Q: The target is the damage-inducible protein DinB from Alkalihalobacillus.

Target sequence: MFRKLDDFVNIWQVESQKTIQLLTHVTDETLDQNIVENHNTIGWLSWHLGVSVIGLGGLASIPFSINKNQKQIPRTADEIVNTYEIATSEFLSYVKKNWDDQELLKEIDMFGQKIPLGTLLFMIIEHQTHHRGQLTVLMRQAGLKVTGLFGPTKEEQ

Starting minibinder: MSLEEQKAKAEDEMMELLDFFMEIFKNYPPGVPVDKLPEEYRPKVYKFHDAYNKYEELEKKLNQ

Computed backbone of the complex, before any changes:
């Protein structure tokens, strides 16, 4: 769990920029590609990264300009990247303006489970990293450029 | 299975269930108790509660 807001802010900036750079290499032509018969396509994963910032941020009462109930995957890669950029920028701006280290200790209610805000923020980073990993596998198989392959080692387990 | 592996498994279950909570959140505020949700949602909400409580227990053991 995060205990210092600046630790979260620094990680969020690094991780969101890595994801933005990755998403700039997604193309309209590859949005429907997957390895598996289900809806784990490049388009779905790329879109899910942005909408999950809005959805999970909304569980922490973070307001967004984009509706959390957006259901259709855009037909253009540029719209997907733009949505991700807006969502992550608004998330960070709100957290920096309205929260401090004490806020991380406060609990949110997740349908009957009380969870510290610092634990939710950690789970959001892990959720983003998990789905980004799935996306990089699909992008390589589609022949797309994957940035951040040899990025800084994460020492957290 | 090691304590670290059990914790990683609990983390994976929680991450997979976060997507489901985003679906619930489309129609229900997060403070709604589980017994006021549609019955079809409740098993996965309880599964998340169990995974989180297991994660917390393992966190305490690993940080001793």
């Amino acid at each position: 769990m995060f205990r210092k807001l600046d630790d979260f802010v620094n990680i969020w900036q690094v991780e969101s920029q890595k994801t933005i750079q990755l998403l700039t290499h997604v193309t309209d032509e590859t949005l429907d590609q997957n390895i598996v018969e289900n809806h784990n396509t490049i388009g779905w994963l790329s879109w899910h990264l942005g909408v999950s910032v809005i959805g999970l941020g909304g569980l922490a009462s973070i307001p967004f300009s984009i509706n959390k109930n957006q259901k259709q995957i855009p037909r253009t890669a540029d719209e997907i990247v733009n949505t991700y950029e807006i969502a992550t920028s608004e998330f960070l701006s709100y957290v920096k303006k309205n929260w401090d280290d004490q806020e991380l200790l406060k609990e949110i209610d997740m349908f009957g489970q009380k969870i510290p805000l610092g634990t939710l923020l950690f789970m959001i980073i892990e959720h983003q990293t998990h789905h980004r990993g799935q996306l990089t596998v699909l992008m390589r198989q589609a022949g797309l450029k994957v940035t951040g392959l040899f990025g800084p080692t994460k020492e957290e387990q | 299975m090691s304590l670290e592996e059990q914790k990683a498994k609990a983390e994976d279950e929680m991450m997979e269930l976060l997507d489901f909570f985003m679906e619930i959140f489309k129609n229900y505020p997060p403070g709604v108790p589980v017994d006021k949700l549609p019955e079809e949602y409740r098993p996965k909400v309880y599964k998340f509660h169990d995974a989180y409580n297991k994660y917390e227990e393992l966190e305490k053991k690993l940080n001793q």

All structures and binding outcomes here are computed predictions, not assay results.

The first design makes the binder replacements F25E, F48L and Y52T. Phe25 touches the target's Gly58, Leu59 and Lys68, Phe48 its Ile115 and Met123, and Tyr52 its Gln113 and Ile115. Does this variant hold on more tightly?

A: Seemingly not; its predicted grip loosens. Glu25 only grazes the target, Leu48 shifts to target Met110, and Thr52 keeps just Gln113. Losing aromatic cover over nonpolar surface probably hurts, though no single replacement can be blamed. The starting sequence remains the template for further edits.

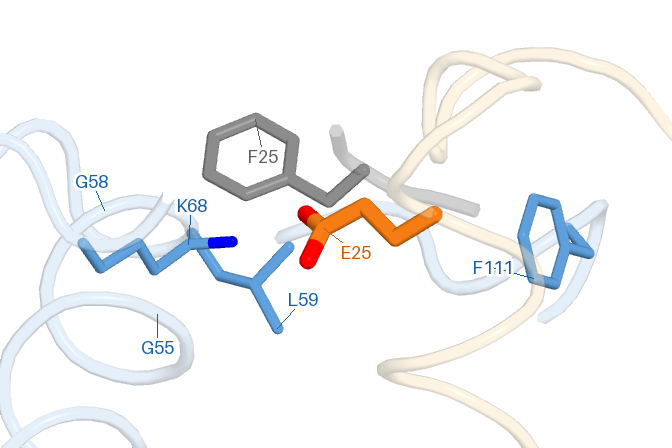
F25E beside target Gly58, Leu59 and Lys68, with the old side chain gray, the new one orange and target residues blue. Dashes in these pictures mark polar contacts in a single prediction; the text follows the consensus of the predictions, so the two can differ.

Q: Next come F21Y, P30G and V32A. Phe21 meets target Met110 and Phe111, loop residue Pro30 touches Leu59 and shares a backbone hydrogen bond with Phe111, and Val32 skims Phe111 and Gly112. What happens to target engagement?

A: Probably no change is expected, so the template stays. Tyr21 keeps both partners and Gly30 loses steady contact, while binder Ala32 and Tyr28 settle against target Phe111, perhaps compensating.

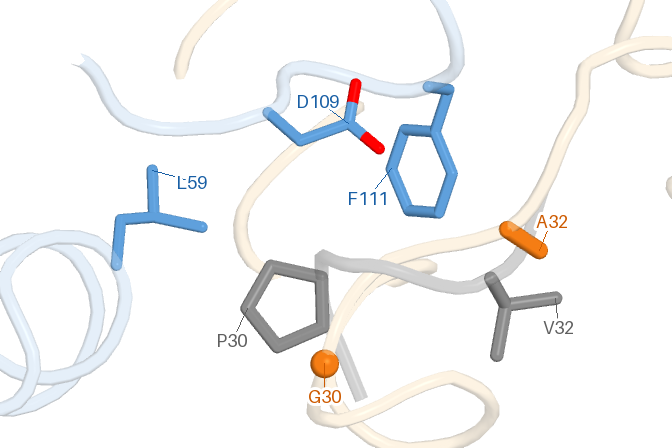
P30G and V32A near target Leu59, Asp109 and Phe111.

Q: F25Y and P30A alter two binder residues that share target Leu59. What's the binding verdict?

A: Indifferent: no real predicted change. Tyr25 keeps the ring's contacts and hydrogen-bonds to the backbone of target Gly58. Ala30 loses Leu59 but retains the backbone bond to Phe111, which needs no proline side chain.

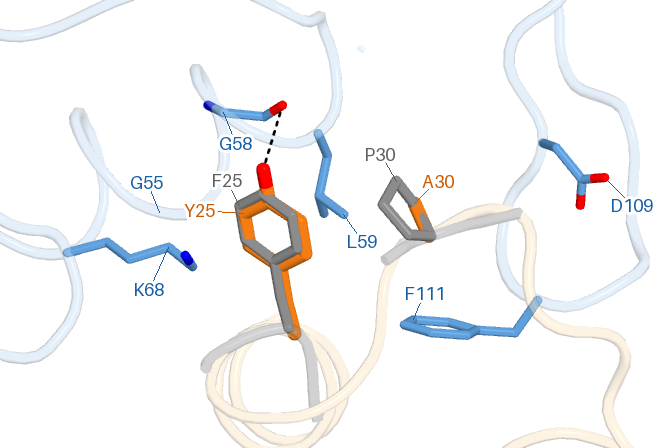
F25Y and P30A with target Gly58, Leu59, Lys68 and Phe111.

Q: P29W, P30K and G31Y rewrite the binder's loop, where Pro29 brushes target Phe111, Pro30 bonds to it and Gly31 skims Asp109. Is this an improvement?

A: No, a large predicted regression. Trp29 reaches target Gly55, Gly58 and the Leu59 backbone, but Lys30 lacks the Phe111 bond, and binder Leu18 and Asp19 no longer nestle against target His127. The bulkier loop may sit differently and disturb the first helix.

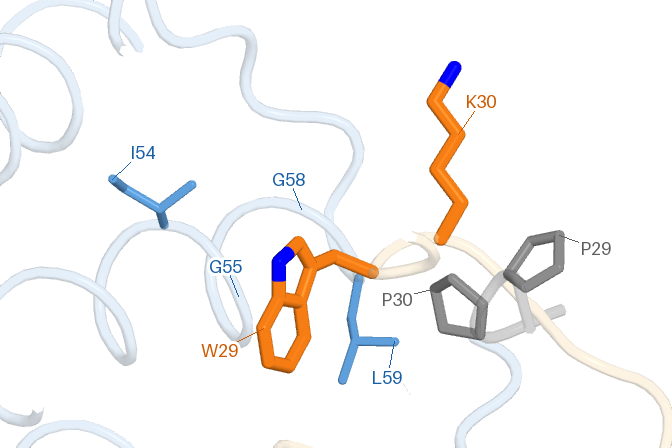
P29W and P30K near target Gly55, Gly58 and Leu59, with the old binder laid onto the new pose.

Q: Binder Met15, in the first helix, lies against target Glu126, His127 and His130; Tyr52, in the second, against Gln113 and Ile115. What's the verdict on M15H with Y52F?

A: Unfavorable, with weaker binding predicted. Phe52 keeps both partners, whereas His15 retains only Glu126. That suggests the polar ring fits less well than methionine, although this design doesn't isolate it.

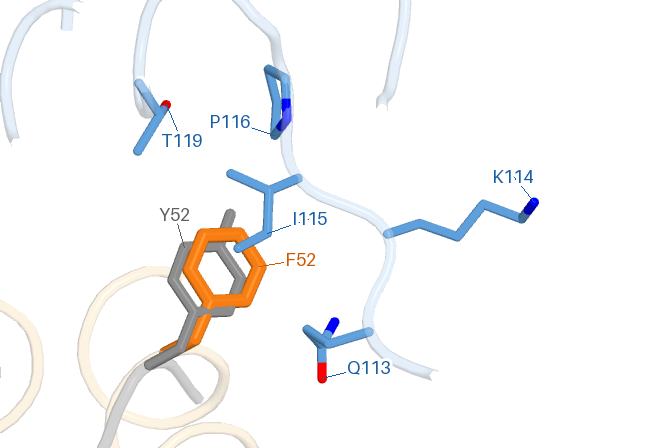
Y52F beside target Gln113 and Ile115.

Q: F21I changes the binder's ring against target Met110 and Phe111, and D35E a loop residue without lasting contact. Does this variant hold on more tightly?

A: Seemingly yes, by the predictions, and it becomes the template. Ile21 keeps both partners, and Glu35 stays off the target. Binder Val34 gains a backbone bond to target Phe111, and Glu16 a hydrogen bond to Gln134. The smaller nonpolar side chain may let the loop settle around Phe111, but the credit belongs to the pair.

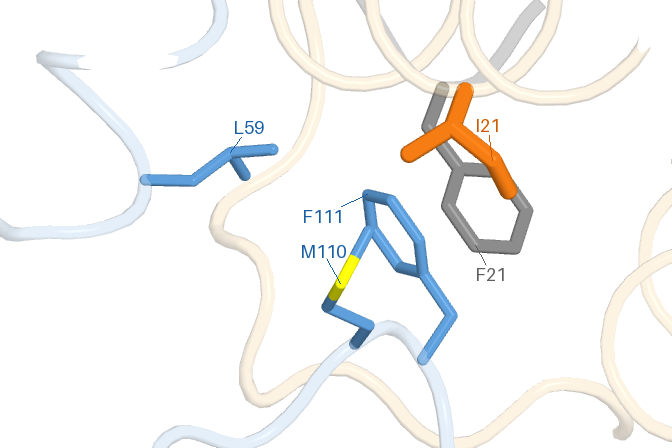
F21I with target Leu59, Met110 and Phe111.

Q: Binder Met14 and Leu18 both touch target Met123, and Leu18 also meets His127. What do M14L and L18R do to engagement?

A: It is predicted to be much weaker. Arg18 forms a salt bridge with target Glu126 and bonds to the Met123 backbone, but Leu14 hardly reaches Met123, and binder Glu16 loses its hydrogen bonds. Burying a charge beside methionine may cost more than the new bonds repay.

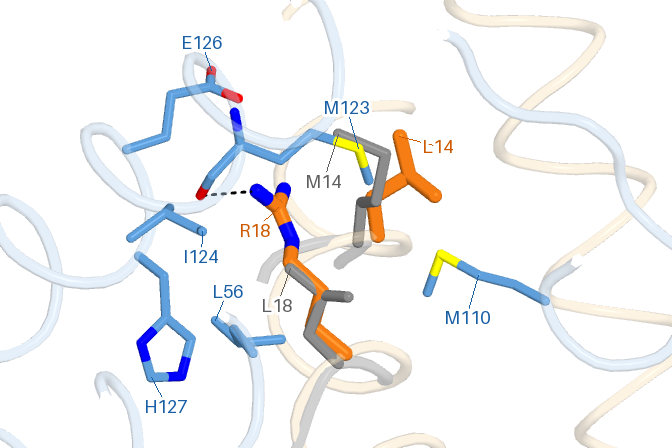
L18R and M14L near target Met123, Glu126 and His127.

Q: Binder Gly31 skims target Asp109, His49 bonds to the backbone of Met110 and Phe111, and Tyr52 now spans Gln113, Ile115, Thr119 and Met123. What's the binding verdict on G31A, H49Y and Y52T?

A: Unfavorable: far weaker modelled binding. Ala31 changes little, and Tyr49 adds bonds to the target backbone at Gly112 and Gln113. However, Thr52 keeps only Met123, while binder Leu18 loses Met123 and Ile21 loses Met110. The lost nonpolar packing plausibly outweighs the extra bonds.

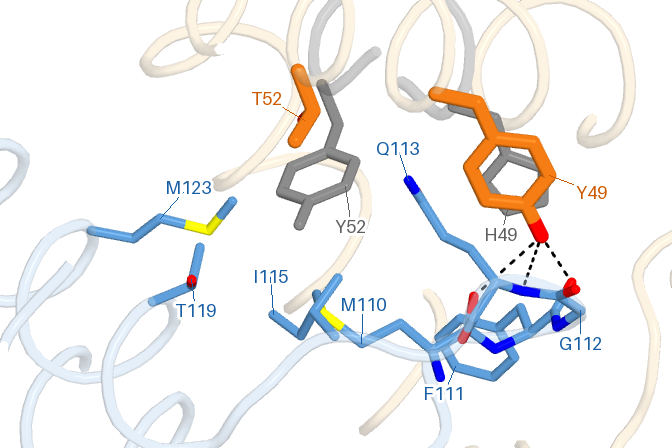
H49Y and Y52T with target Met110, Phe111, Gln113, Ile115 and Met123.

Q: Binder Glu16 bonds to target His130 and Gln134, while Ile24 touches Phe111 and Val34 bonds to its backbone. Do E16D, I24V and V34F improve binding?

A: No; computed binding is neither better nor worse. The shorter Asp16 still reaches His130, and Val24 still meets Phe111, but Phe34 loses the backbone bond. That bond and the one to Gln134 seem dispensable here.

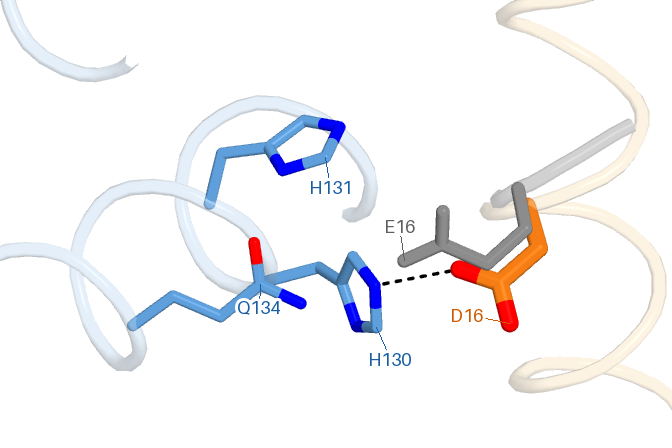
E16D near target His130, His131 and Gln134.

Q: In the binder's loop, Pro29 brushes target Phe111 and Leu37 rests against it. What's the verdict on P29I with L37F?

A: Unfavorable, with much weaker binding expected. Ile29 makes no lasting contact. Phe37 keeps Phe111, which binder Met22 and Phe25 now also touch, while binder Met15 and Glu16 lose target His130. Repacking around Phe111 may tilt the first helix away.

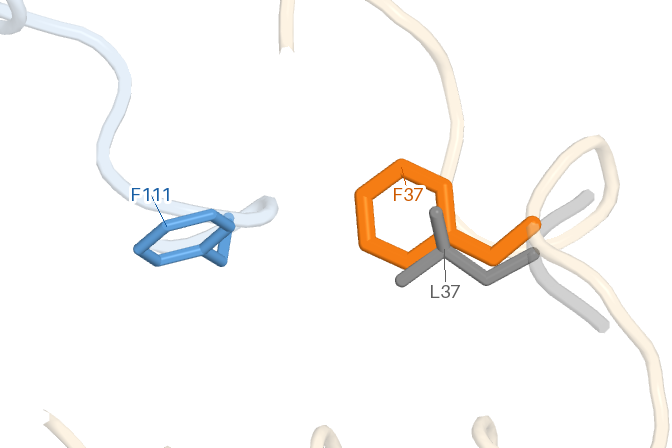
L37F beside target Phe111.

Q: P33M and E56K replace binder residues that merely graze target Phe111 and Thr119, respectively. Does this variant hold on more tightly?

A: Seemingly not; its predicted grip stays similar. Met33 leans on target Gly112, and Lys56 has no stable partner. Both positions look peripheral.

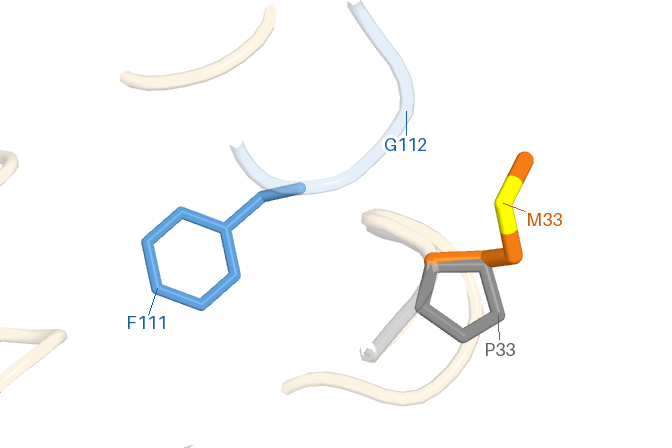
P33M with target Phe111 and Gly112.

Q: Binder Asp12 touches target His130, and Leu18 sits against Met123 and His127. What consequence do D12I and L18R have for engagement?

A: Probably much weaker engagement, as modelled. Arg18 keeps those neighbors without forming a salt bridge, and binder Ile12 and Glu16 lose His130. Both designs containing L18R fare badly, which implicates arginine, though neither tests it alone.

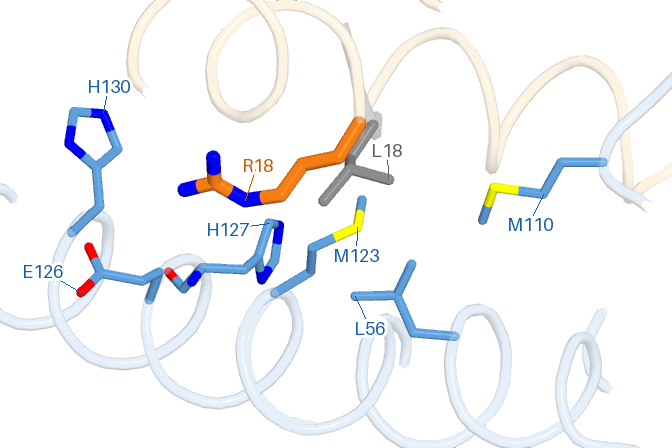
L18R among target Leu56, Met123, Glu126 and His127.

Q: Besides the contact between binder Asp12 and target His130, Asp19 hydrogen-bonds to the target's His48, His127 and His131. What's the binding verdict on D12W with D19L?

A: Unfavorable: weaker predicted binding. Trp12 keeps His130, and Leu19 touches His48 and His127, but its side chain cannot hydrogen-bond. Binder Glu16 loses its bonds too. The histidine cluster probably prefers a carboxylate.

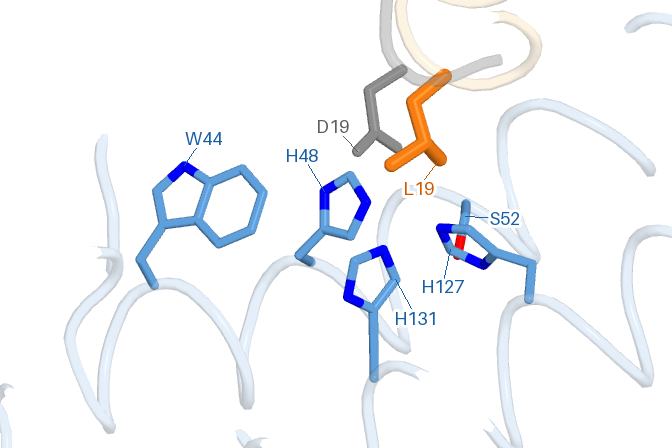
D19L facing target His48, His127 and His131.

Q: Binder Lys26 touches target Asn69, Pro30 holds Leu59 and Phe111, and Tyr52 covers the patch around Ile115. Are K26Y, P30I and Y52D an improvement?

A: No, a large computed regression. Tyr26 adds target Lys68 and Lys71, and Ile30 adds Asp109 and Met110, but the loop loses its backbone bonds to Phe111. Asp52 merely bonds to Gln113. Trading a ring for a charge beside nonpolar Ile115 likely contributes.

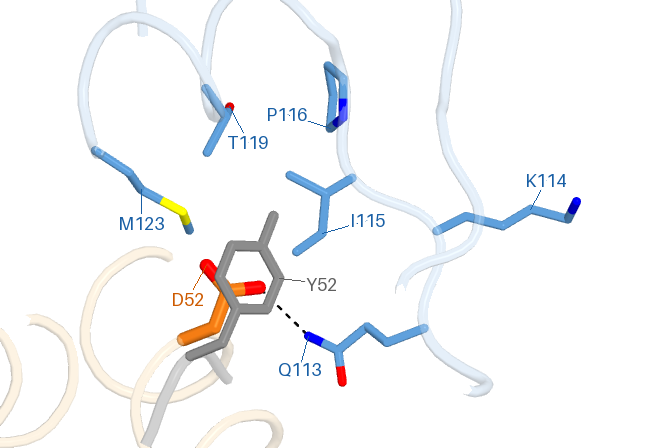
Y52D near target Gln113, Ile115, Thr119 and Met123.

Q: Binder Met15 touches target Glu126, His127 and His130, Gly31 skims Asp109, and Lys44 has no regular partner. What's the verdict on M15V, G31T and K44P?

A: Favorable: predicted binding improves, making this the new template. Val15 keeps Glu126 and His127, Thr31 rests on Asp109, and Pro44 stays off the target. Binder Glu11 now meets target Phe122 and is no longer close to the like-charged Glu126, although binder Glu16 loses its bonds. Less repulsion and a snugger loop may explain the gain, but no replacement is isolated.

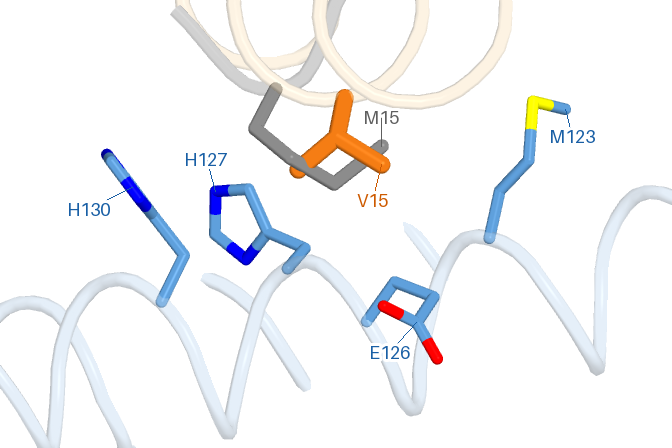
M15V with target Glu126, His127 and His130.

Q: Binder Asn27 lacks lasting contact, and Tyr52 now lies on target Gln113, Ile115 and Pro116. Do N27D and Y52F tighten the hold?

A: Seemingly not; the modelled grip stays similar. Asp27 remains unengaged, while Phe52 keeps those partners and adds Thr119. The hydroxyl appears unnecessary.

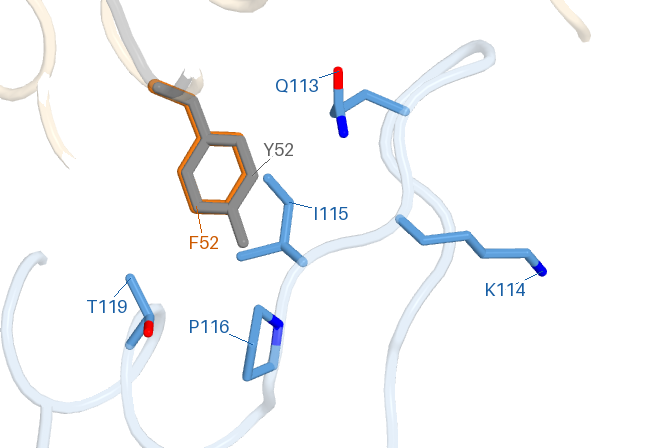
Y52F beside target Gln113, Ile115, Pro116 and Thr119.

Q: K26E reverses the binder's charge beside target Asn69, together with Y52F over Ile115. What happens to engagement?

A: No change is predicted. Glu26 only grazes Asn69, and Phe52 again adds target Thr119. This further suggests that M15H was the liability in its earlier pairing with Y52F.

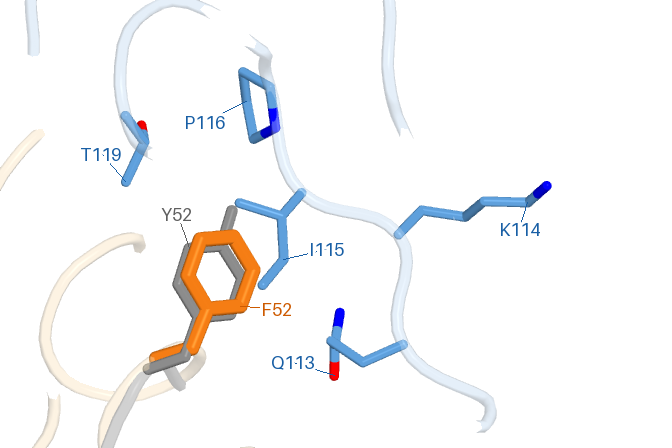
Y52F against target Gln113, Lys114, Ile115, Pro116 and Thr119.

Q: Which design is best overall?

A: The one carrying F21I, D35E, M15V, G31T and K44P. It is predicted to bind far better than the start, with a confidently modelled interface.

Final sequence: MSLEEQKAKAEDEMVELLDFIMEIFKNYPPTVPVEKLPEEYRPPVYKFHDAYNKYEELEKKLNQ

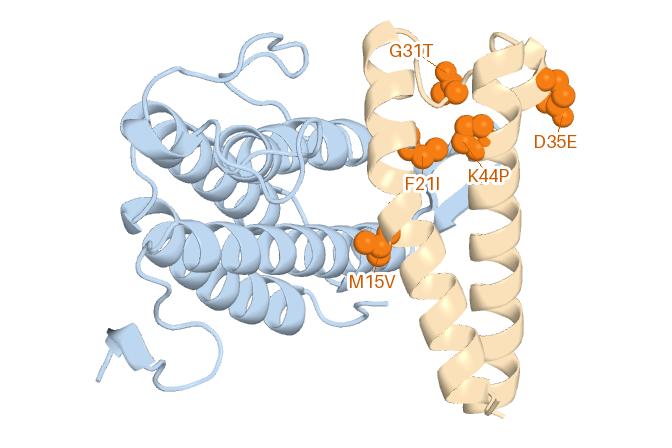
The final complex, with the target pale blue, the binder pale orange and side chains differing from the start as orange spheres.

Q: What does this target want from a binder?

A: On the binder's first helix, the predictions favor Asp19 facing target His48, His127 and His131, with nonpolar neighbors: Met14, Val15 and Leu18 around target Met123 and His127, and Met22 against Leu56. They also favor Ile21 against target Met110 and Phe111, and an aromatic ring at position 25 over Leu59.

In the loop, the best model has Pro30 and Val34 bonding to the backbone of target Phe111, Leu37 beside that residue, and Thr31 on Asp109. On the second helix, it has Phe48 against target Ile115 and Met123 and His49 bonding to the Met110 backbone; either tyrosine or phenylalanine suits position 52.

Because replacements come in groups, the warnings are inferences. The predictions disfavor arginine at binder position 18, leucine at 19, histidine at 15, small polar residues at 52, and bulky rewrites involving 29 or 37. Extra hydrogen bonds do not appear to rescue a design that disrupts the central packing.